# Nanobody substitutions against a Eubacteriales metallophosphoesterase

The target is a metallophosphoesterase family protein from Eubacteriales, possibly a single domain of it.

Target sequence: MKIGIISDTHNLLREEVIHNLKGCDLIIHAGDICNNDILERLKNIAKTVAVKGNNDKGDLEAILKEDEIIEIEGKRIYIVHERNNISINLEEVDIVIYGHSHKYNLE

Starting nanobody: QVQLQESGGGLVQAGGSLRLSCAASGNIDQVLAMGWYRQAPGKERELVAGISFNGRTNYADSVKGRFTISRDNAKNTVYLQMNSLKPEDTAVYYCAVANSVSIGSPNSRLYWGQGTQVTVSS

Backbone model:
């Protein structure tokens, strides 16, 4: 399974990002999408799981959750925009994805 | 906030066919798999068939070759075609969705439908 992990797209989805996401089975967006058209473009590429970032307002704020947990191939993956917004016991997950600082941690 | 709408159950003669449907709506972005479980009286609920968001299927041994799971991604709807039905297939069939690619995984968080009765007469 190929997973594309992105965050902080803000106002434009760059063509190079679109190219790199082609062929992914799943896209994870760790927040700050900022534009509903970007979210819809991602969903047209692959199944997309997204969380709310600091700058996701309006319609996006209404549909996005602050965090998500999913399981892929036996690994529990927690997705949240900022480390300070972690609301769960991290011992219960295998992978934490957070956006704002472009860091990805295995815990 | 996932809503599941099941249909297609009923009474059928042994050897007959039924097609179950389950439409998912609401907050479905974290739904990575859909499928069907069943529970006969006095037995534990068991996985019948599952399908992941990317189309990978799995079946209980007892239904392989007779049941087919399929999905319409545009409608977020899963179907279970049940052929060559046997009295032992009699059960309440539950639609389920999971935040896991493998619906039968021990770590799956499942959201359940209300269930639909399937009765196979001899």
């Amino acid at each position: 399974m190929k997973i594309g992990i992105i965050s902080d797209t803000h106002n434009l989805l760059r063509e190079e990002v679109i190219h790199n996401l082609k062929g992914c089975d799943l896209i994870i967006h760790a927040g700050d999408i900022c534009n509903n058209d970007i979210l819809e473009r991602l969903k047209n590429i692959a199944k997309t799981v997204a969380v709310k970032g600091n700058n996701d307002k309006g319609d996006l704020e209404a549909i996005l959750k602050e965090d998500e947990i999913i399981e892929i191939e036996g690994k529990r993956i927690y997705i949240v925009h900022e480390r300070n917004n972690i609301s769960i016991n991290l011992e219960e997950v295998d992978i934490v994805i957070y956006g704002h600082s472009h860091k990805y941690n295995l815990e | 906030q996932v809503q599941l709408q099941e249909s297609g159950g009923g009474l059928v003669q042994a050897g007959g066919s039924l097609r179950l449907s389950c439409a998912a709506s609401g907050n479905i972005d974290q739904v990575l798999a859909m499928g069907w479980y069943r529970q006969a009286p006095g037995k534990e609920r068991e996985l019948v068939a599952g399908i992941s968001f990317n189309g990978r299927t799995n079946y209980a041994d007892s239904v392989k070759g007779r049941f087919t799971i399929s999905r319409d991604n545009a409608k977020n709807t899963v179907y279970l075609q049940m052929n060559s039905l046997k009295p032992e297939d009699t059960a309440v069939y539950y639609c389920a969705v999971a935040n896991s690619v493998s619906i039968g995984s021990p770590n799956s968080r499942l959201y359940w439908g209300q269930g639909t009765q399937v009765t196979v007469s001899s």

The site centres on target strands T48–A50 and E68–I72, bordered by K47, R76, the N-terminus and a helix carrying A62 and I63. Numbering is sequential along each chain, not an antibody scheme.

All structures and binding effects described here are predicted rather than measured. Each trial modifies the parent, the best nanobody so far, and is compared with it.

## Trial 1: I28M and D29F

In CDR1, I28 and D29 both make backbone hydrogen bonds to target K47, and D29 forms a salt bridge with target K43. The pair of substitutions is predicted to impair binding. No reliable pose emerges, and either change could be responsible.

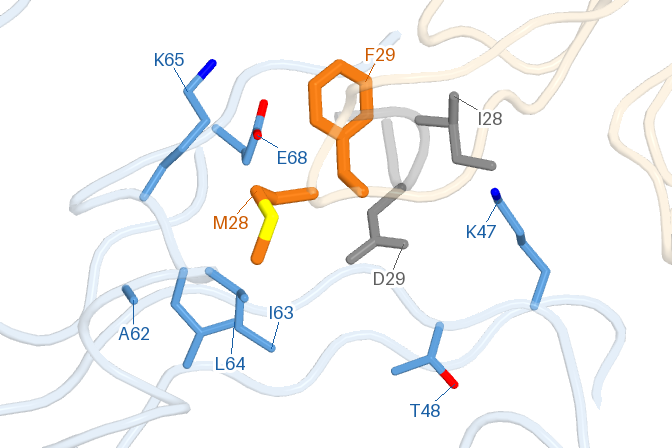
D29F and I28M overlaid on the parent's pose near target K47, T48 and L64, with old side chains gray, new ones orange and target residues blue. These views use one predicted model apiece and draw its polar contacts as dashes; the description keeps to bonds found in a majority of the models.

## Trial 2: S105K

S105 in CDR3 hydrogen-bonds to target E71. Lysine comes out behind in the prediction, with an uncertain pose. Despite its complementary charge, it may be too long to replace serine's close contact.

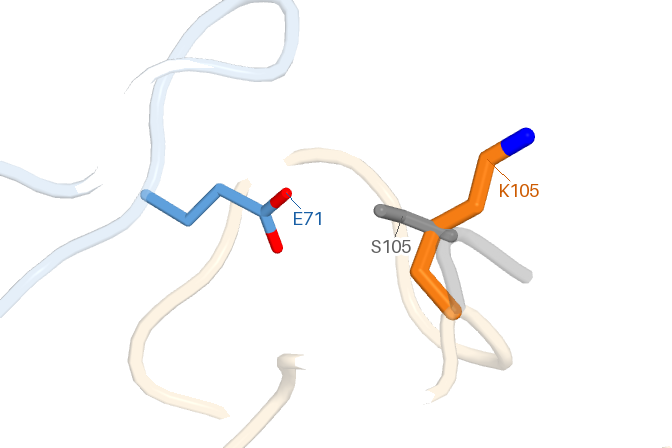
S105K beside target E71.

## Trial 3: S100K

S100, also in CDR3, lies against target E71 and hydrogen-bonds to it. This variant is expected to be a much weaker binder. Its placement is unresolved, but there may be little room for a long side chain.

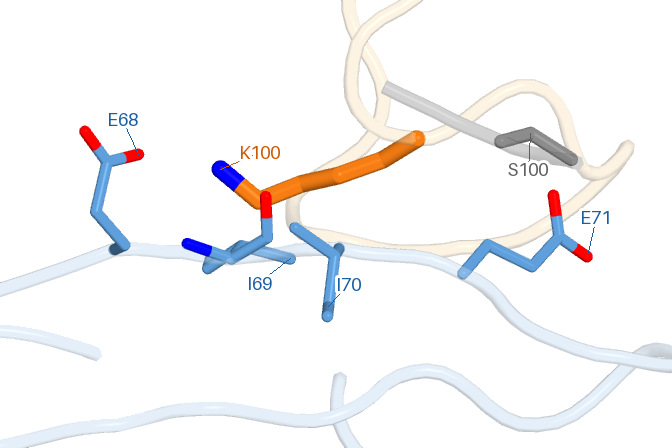
S100K overlaid on the parent's pose along target E68–E71.

## Trial 4: N99F

CDR3's N99 hydrogen-bonds to the backbone of target I69 and pairs backbone to backbone with target E71. Phenylalanine is predicted to be very harmful. The model finds no dependable pose, plausibly because the ring cannot supply the amide's hydrogen bond.

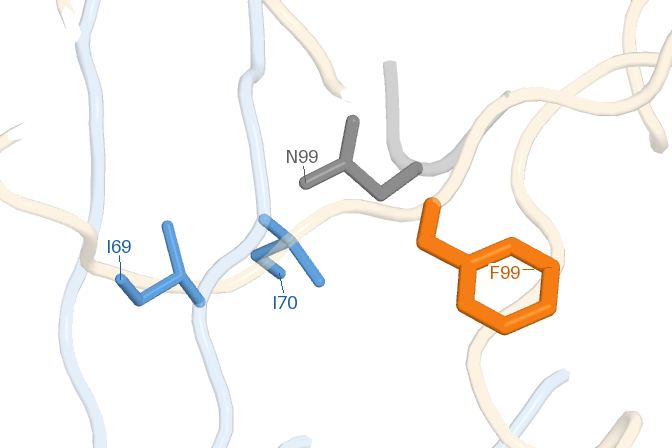
N99F overlaid on the parent's pose by target I69 and I70.

## Trial 5: S100N

Asparagine replaces the serine that touches and hydrogen-bonds to target E71. By the model, the variant is less likely to bind, and its pose is doubtful. Polarity alone seems insufficient here.

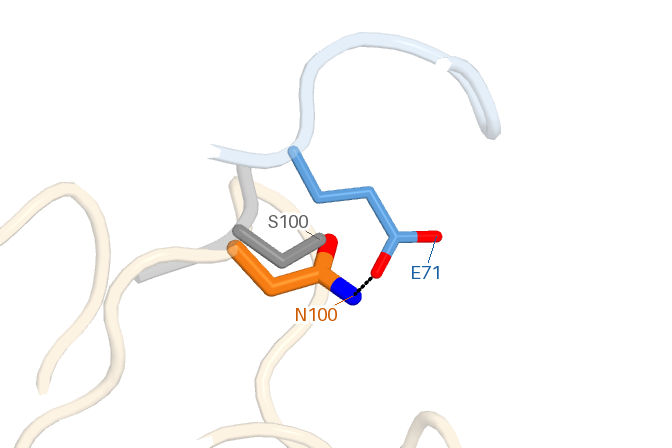
S100N next to target E71.

## Trial 6: L32V and N107H

L32 in CDR1 rests against target K47 and I70, while N107 in CDR3 touches target R76. The variant falls far behind in the prediction and lacks a credible pose. Valine's shorter reach could cost hydrophobic contact, though histidine may also contribute.

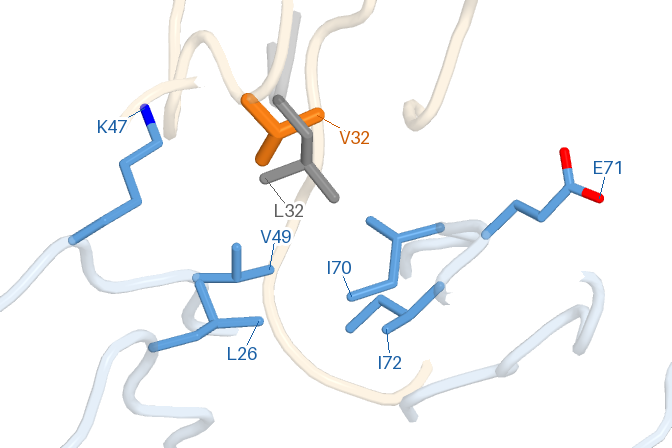
L32V overlaid on the parent's pose among target K47, V49, I70 and I72.

## Trial 7: S100Y

Tyrosine takes the place of S100, a hydrogen-bond partner of target E71. It is predicted to impair binding severely. No trustworthy complex results, perhaps because the ring crowds the target strand.

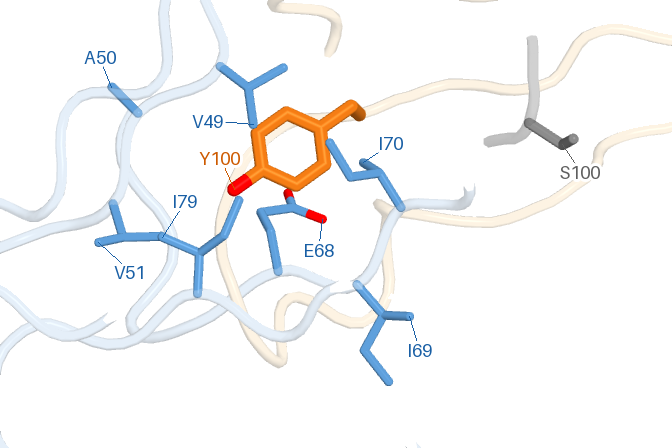
S100Y overlaid on the parent's pose near target V49–V51 and E68–I70.

## Trial 8: S108G

S108 in CDR3 only grazes target E71. With glycine, the nanobody is expected to be a far weaker binder, and its position is uncertain. So slight a contact does not explain this; added loop flexibility might.

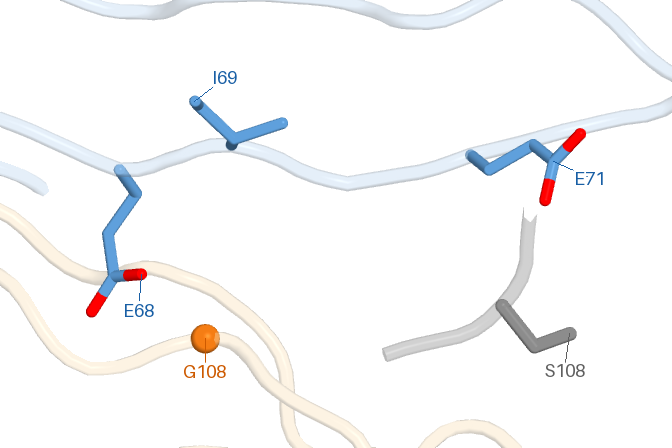
S108G overlaid on the parent's pose near target E68, I69 and E71.

## Trial 9: N99D

Aspartate keeps the shape of N99, which bonds to the backbones of target I69 and E71. The substitution is predicted to be harmful and leaves the pose in doubt. Like phenylalanine, aspartate lacks a side-chain hydrogen-bond donor, and it also brings negative charge to an acidic strand.

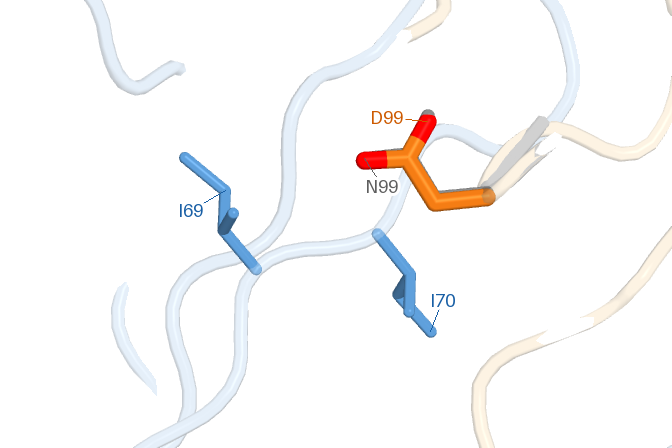
N99D beside target I69 and I70.

## Trial 10: Q30F

Q30 in CDR1 leans on target E68. Phenylalanine is predicted to improve binding, and this variant becomes the parent. F30 keeps that contact, while binder V101 loses touch with target M1. The ring may cover the glutamate's aliphatic stem better, though the contacts alone do not explain the gain.

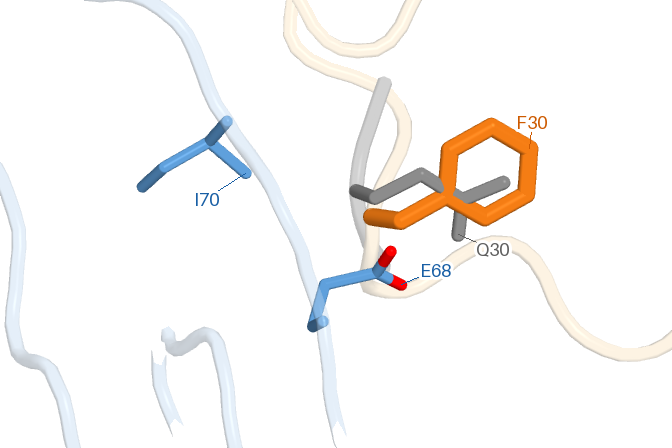
Q30F with target E68 and I70.

## Trial 11: V31D and N107W

CDR1's V31 makes a backbone hydrogen bond to target K47. In this parent, N107 hydrogen-bonds to target E71 and touches target R76. The variant is much less likely to bind, by the model, and has no settled pose. Either the new charge or the bulky indole could be disruptive.

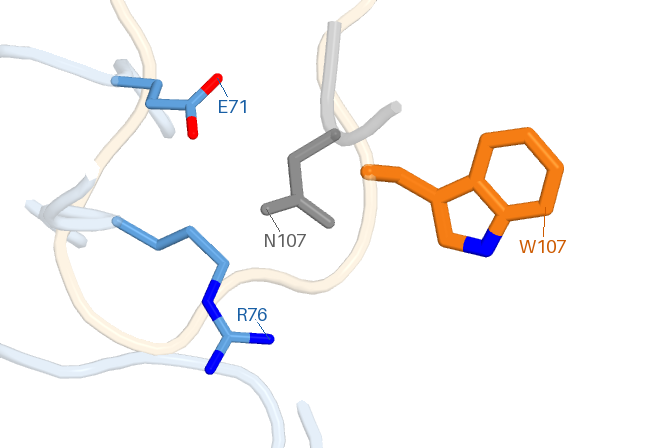
N107W overlaid on the parent's pose by target E71 and R76.

## Trial 12: S100P

Proline replaces S100, which still contacts and hydrogen-bonds to target E71. It comes out far behind in the prediction, without a reliable pose. Its ring may distort the backbone where binder residues 99 and 101 pair with the target.

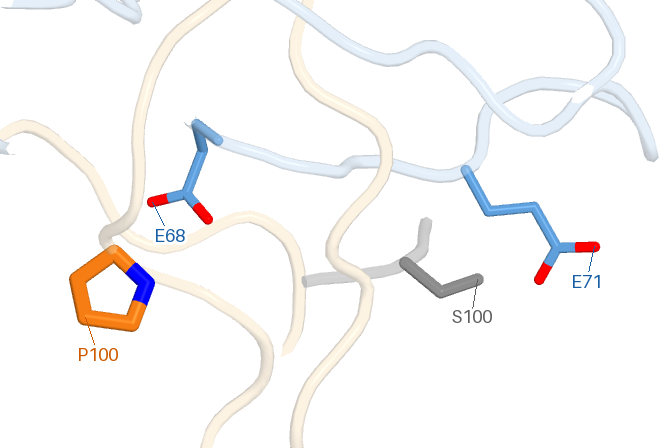
S100P overlaid on the parent's pose near target E68 and E71.

## Trial 13: N27F and D29G

N27 in CDR1 brushes target I63 and K65, while D29 links to target K43 and K47. Together the substitutions are predicted to be very harmful. The binding mode is unresolved; added bulk at 27 or a looser backbone at 29 could unsettle the loop.

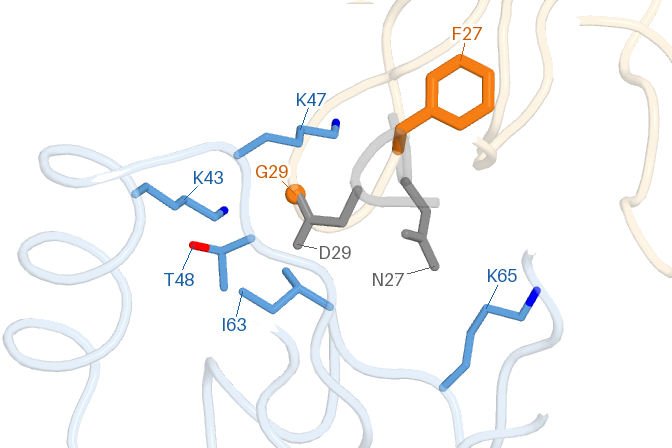
D29G and N27F overlaid on the parent's pose near target K43, K47, I63 and K65.

## Trial 14: S100N

Asparagine again replaces the serine bonded to target E71, now in the F30 background. This time it is predicted to impair binding sharply. The pose is again doubtful, suggesting that even a modestly larger side chain fits poorly.

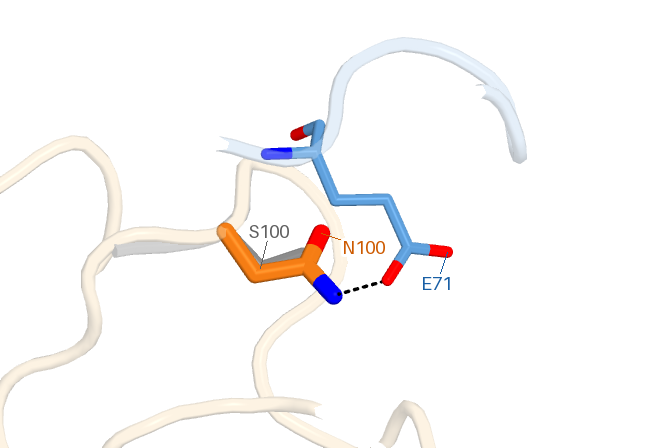
S100N alongside target E71.

## Trial 15: D29T

D29 holds a salt bridge to target K43 and a backbone hydrogen bond to target K47. The threonine variant is expected to be a stronger binder and becomes the parent.

T29 gives up the salt bridge but keeps the backbone bond, nestles against target V49 and hydrogen-bonds to the backbone of target A50. Its methyl and hydroxyl probably suit this mix of nonpolar surface and exposed backbone. Elsewhere, binder N27 gains a hydrogen bond to target A62's backbone and contact with target K65, and binder L32 reaches target I72. Binder S100 loses its hydrogen bond to target E71, so that bond alone is unlikely to explain the preference for serine.

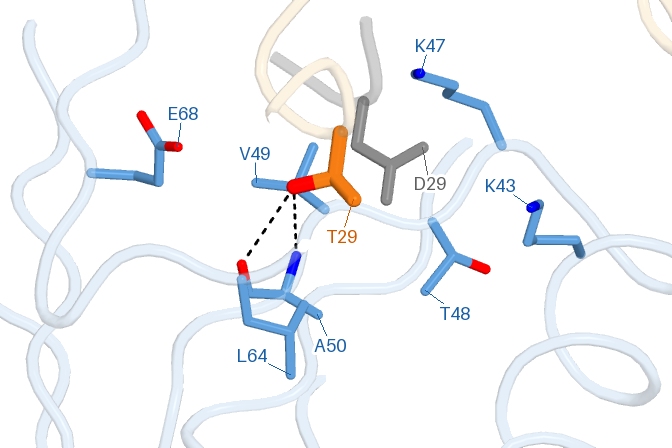
D29T among target K43, K47, V49 and A50.

## Trial 16: T29I and S100D

T29 engages target K47, V49 and A50, and S100 rests on target E71. This combination is predicted to impair binding greatly, and no convincing pose emerges. Isoleucine removes the hydroxyl and aspartate puts like charges together, so either could be the cause.

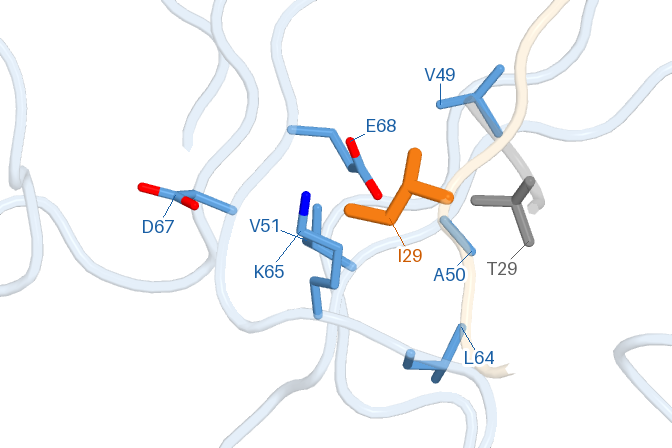
T29I overlaid on the parent's pose near target V49, A50 and L64.

## Trial 17: S100G and N107T

S100 and N107 both touch target E71, and N107 hydrogen-bonds to it. The variant comes out far behind in the prediction, with its placement uncertain. Glycine may loosen the loop, or threonine may fall short of the glutamate.

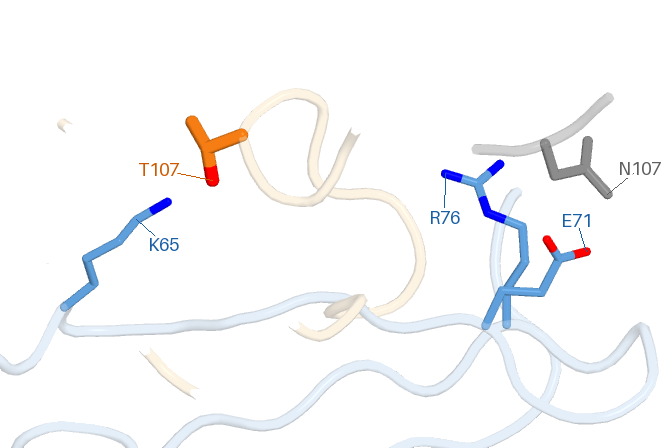
N107T overlaid on the parent's pose near target K65, E71 and R76.

## Trial 18: M34Y and V101D

M34 in CDR1 has no persistent target contact. V101 in CDR3 pairs backbone to backbone with target E71 and touches target I72. The substitutions are predicted to be helpful, and both are carried forward.

D101 keeps valine's contacts and adds a hydrogen bond to the backbone of target E73, while Y34 makes no lasting contact. Binder F53, in CDR2, now reaches target I72, and binder S100 regains its bond to target E71. The carboxylate may secure the end of the strand pairing, but an indirect benefit from tyrosine cannot be excluded.

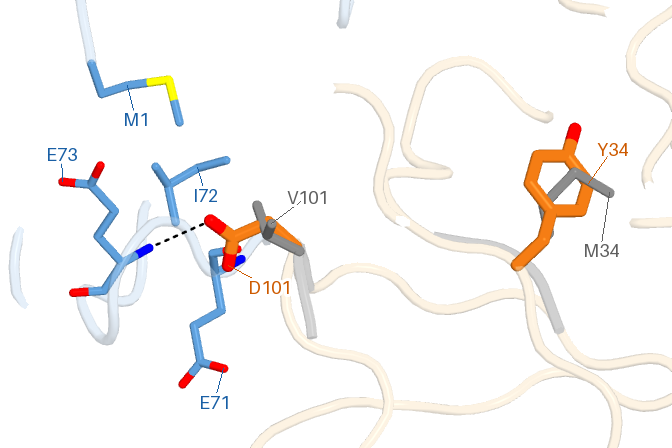
V101D and M34Y with target M1, E71, I72 and E73.

## Trial 19: N54L and S105G

N54 in CDR2 just skims target M1, and S105 hydrogen-bonds to target E71. By the model, this variant is far less likely to bind. It adopts a different pose, with L54 against target D67 and G105 making no stable contact. Losing the serine hydroxyl may contribute, but the substitutions are not separated.

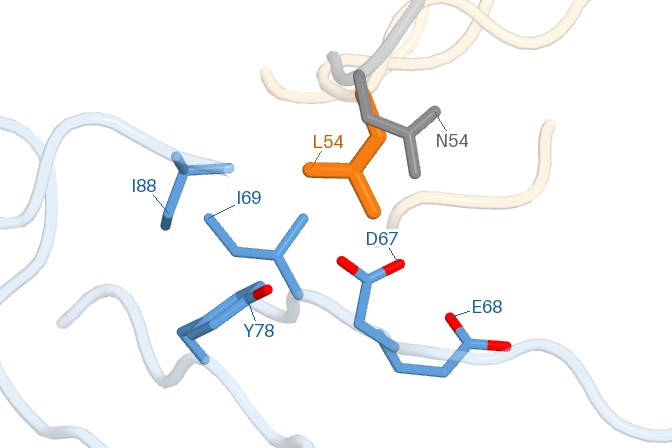
N54L with the parent overlaid on the new pose, near target D67, E68 and I69.

## The final design and what the target favors

The best design comes from trial 18 and carries D29T, Q30F, M34Y and V101D. It is expected to be a much stronger binder than the start, and its interface is modelled with confidence.

Final nanobody: QVQLQESGGGLVQAGGSLRLSCAASGNITFVLAYGWYRQAPGKERELVAGISFNGRTNYADSVKGRFTISRDNAKNTVYLQMNSLKPEDTAVYYCAVANSDSIGSPNSRLYWGQGTQVTVSS

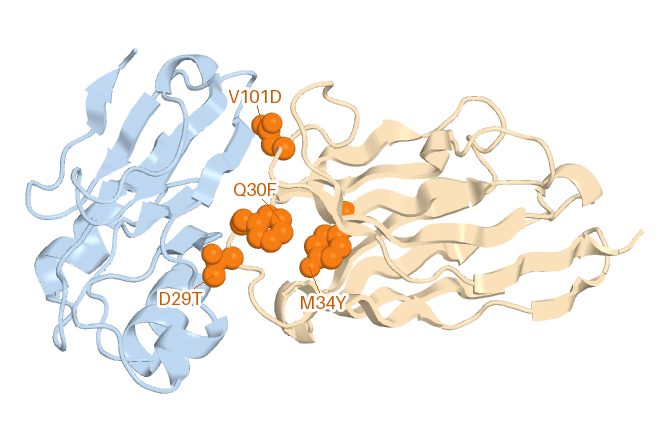
The final complex, with the target pale blue, the binder pale orange and side chains that differ from the start as orange spheres.

In CDR1, the predictions favor threonine at 29 against target V49 and A50, and phenylalanine at 30 over target E68, with binder backbone bonds from 29 and 31 to target K47. Binder L32 and F53 cover the nonpolar patch around target L26, I70 and I72, although neither is tested alone.

In CDR3, they favor backbone pairing with target E71, an amide at 99 for target I69's backbone, and small polar side chains around target E71: serine at 100 and 105, and asparagine at 107. Aspartate at 101 reaches target E73's backbone. Its benefit is seen only together with Y34, and 107 is changed only in combinations.

The predictions argue against larger residues or proline at binder position 100, phenylalanine or aspartate at 99, and glycine at 108. They also disfavor lysine at 100 or 105, despite the nearby target glutamate: close fit and backbone hydrogen bonds appear to matter more here than opposite charge.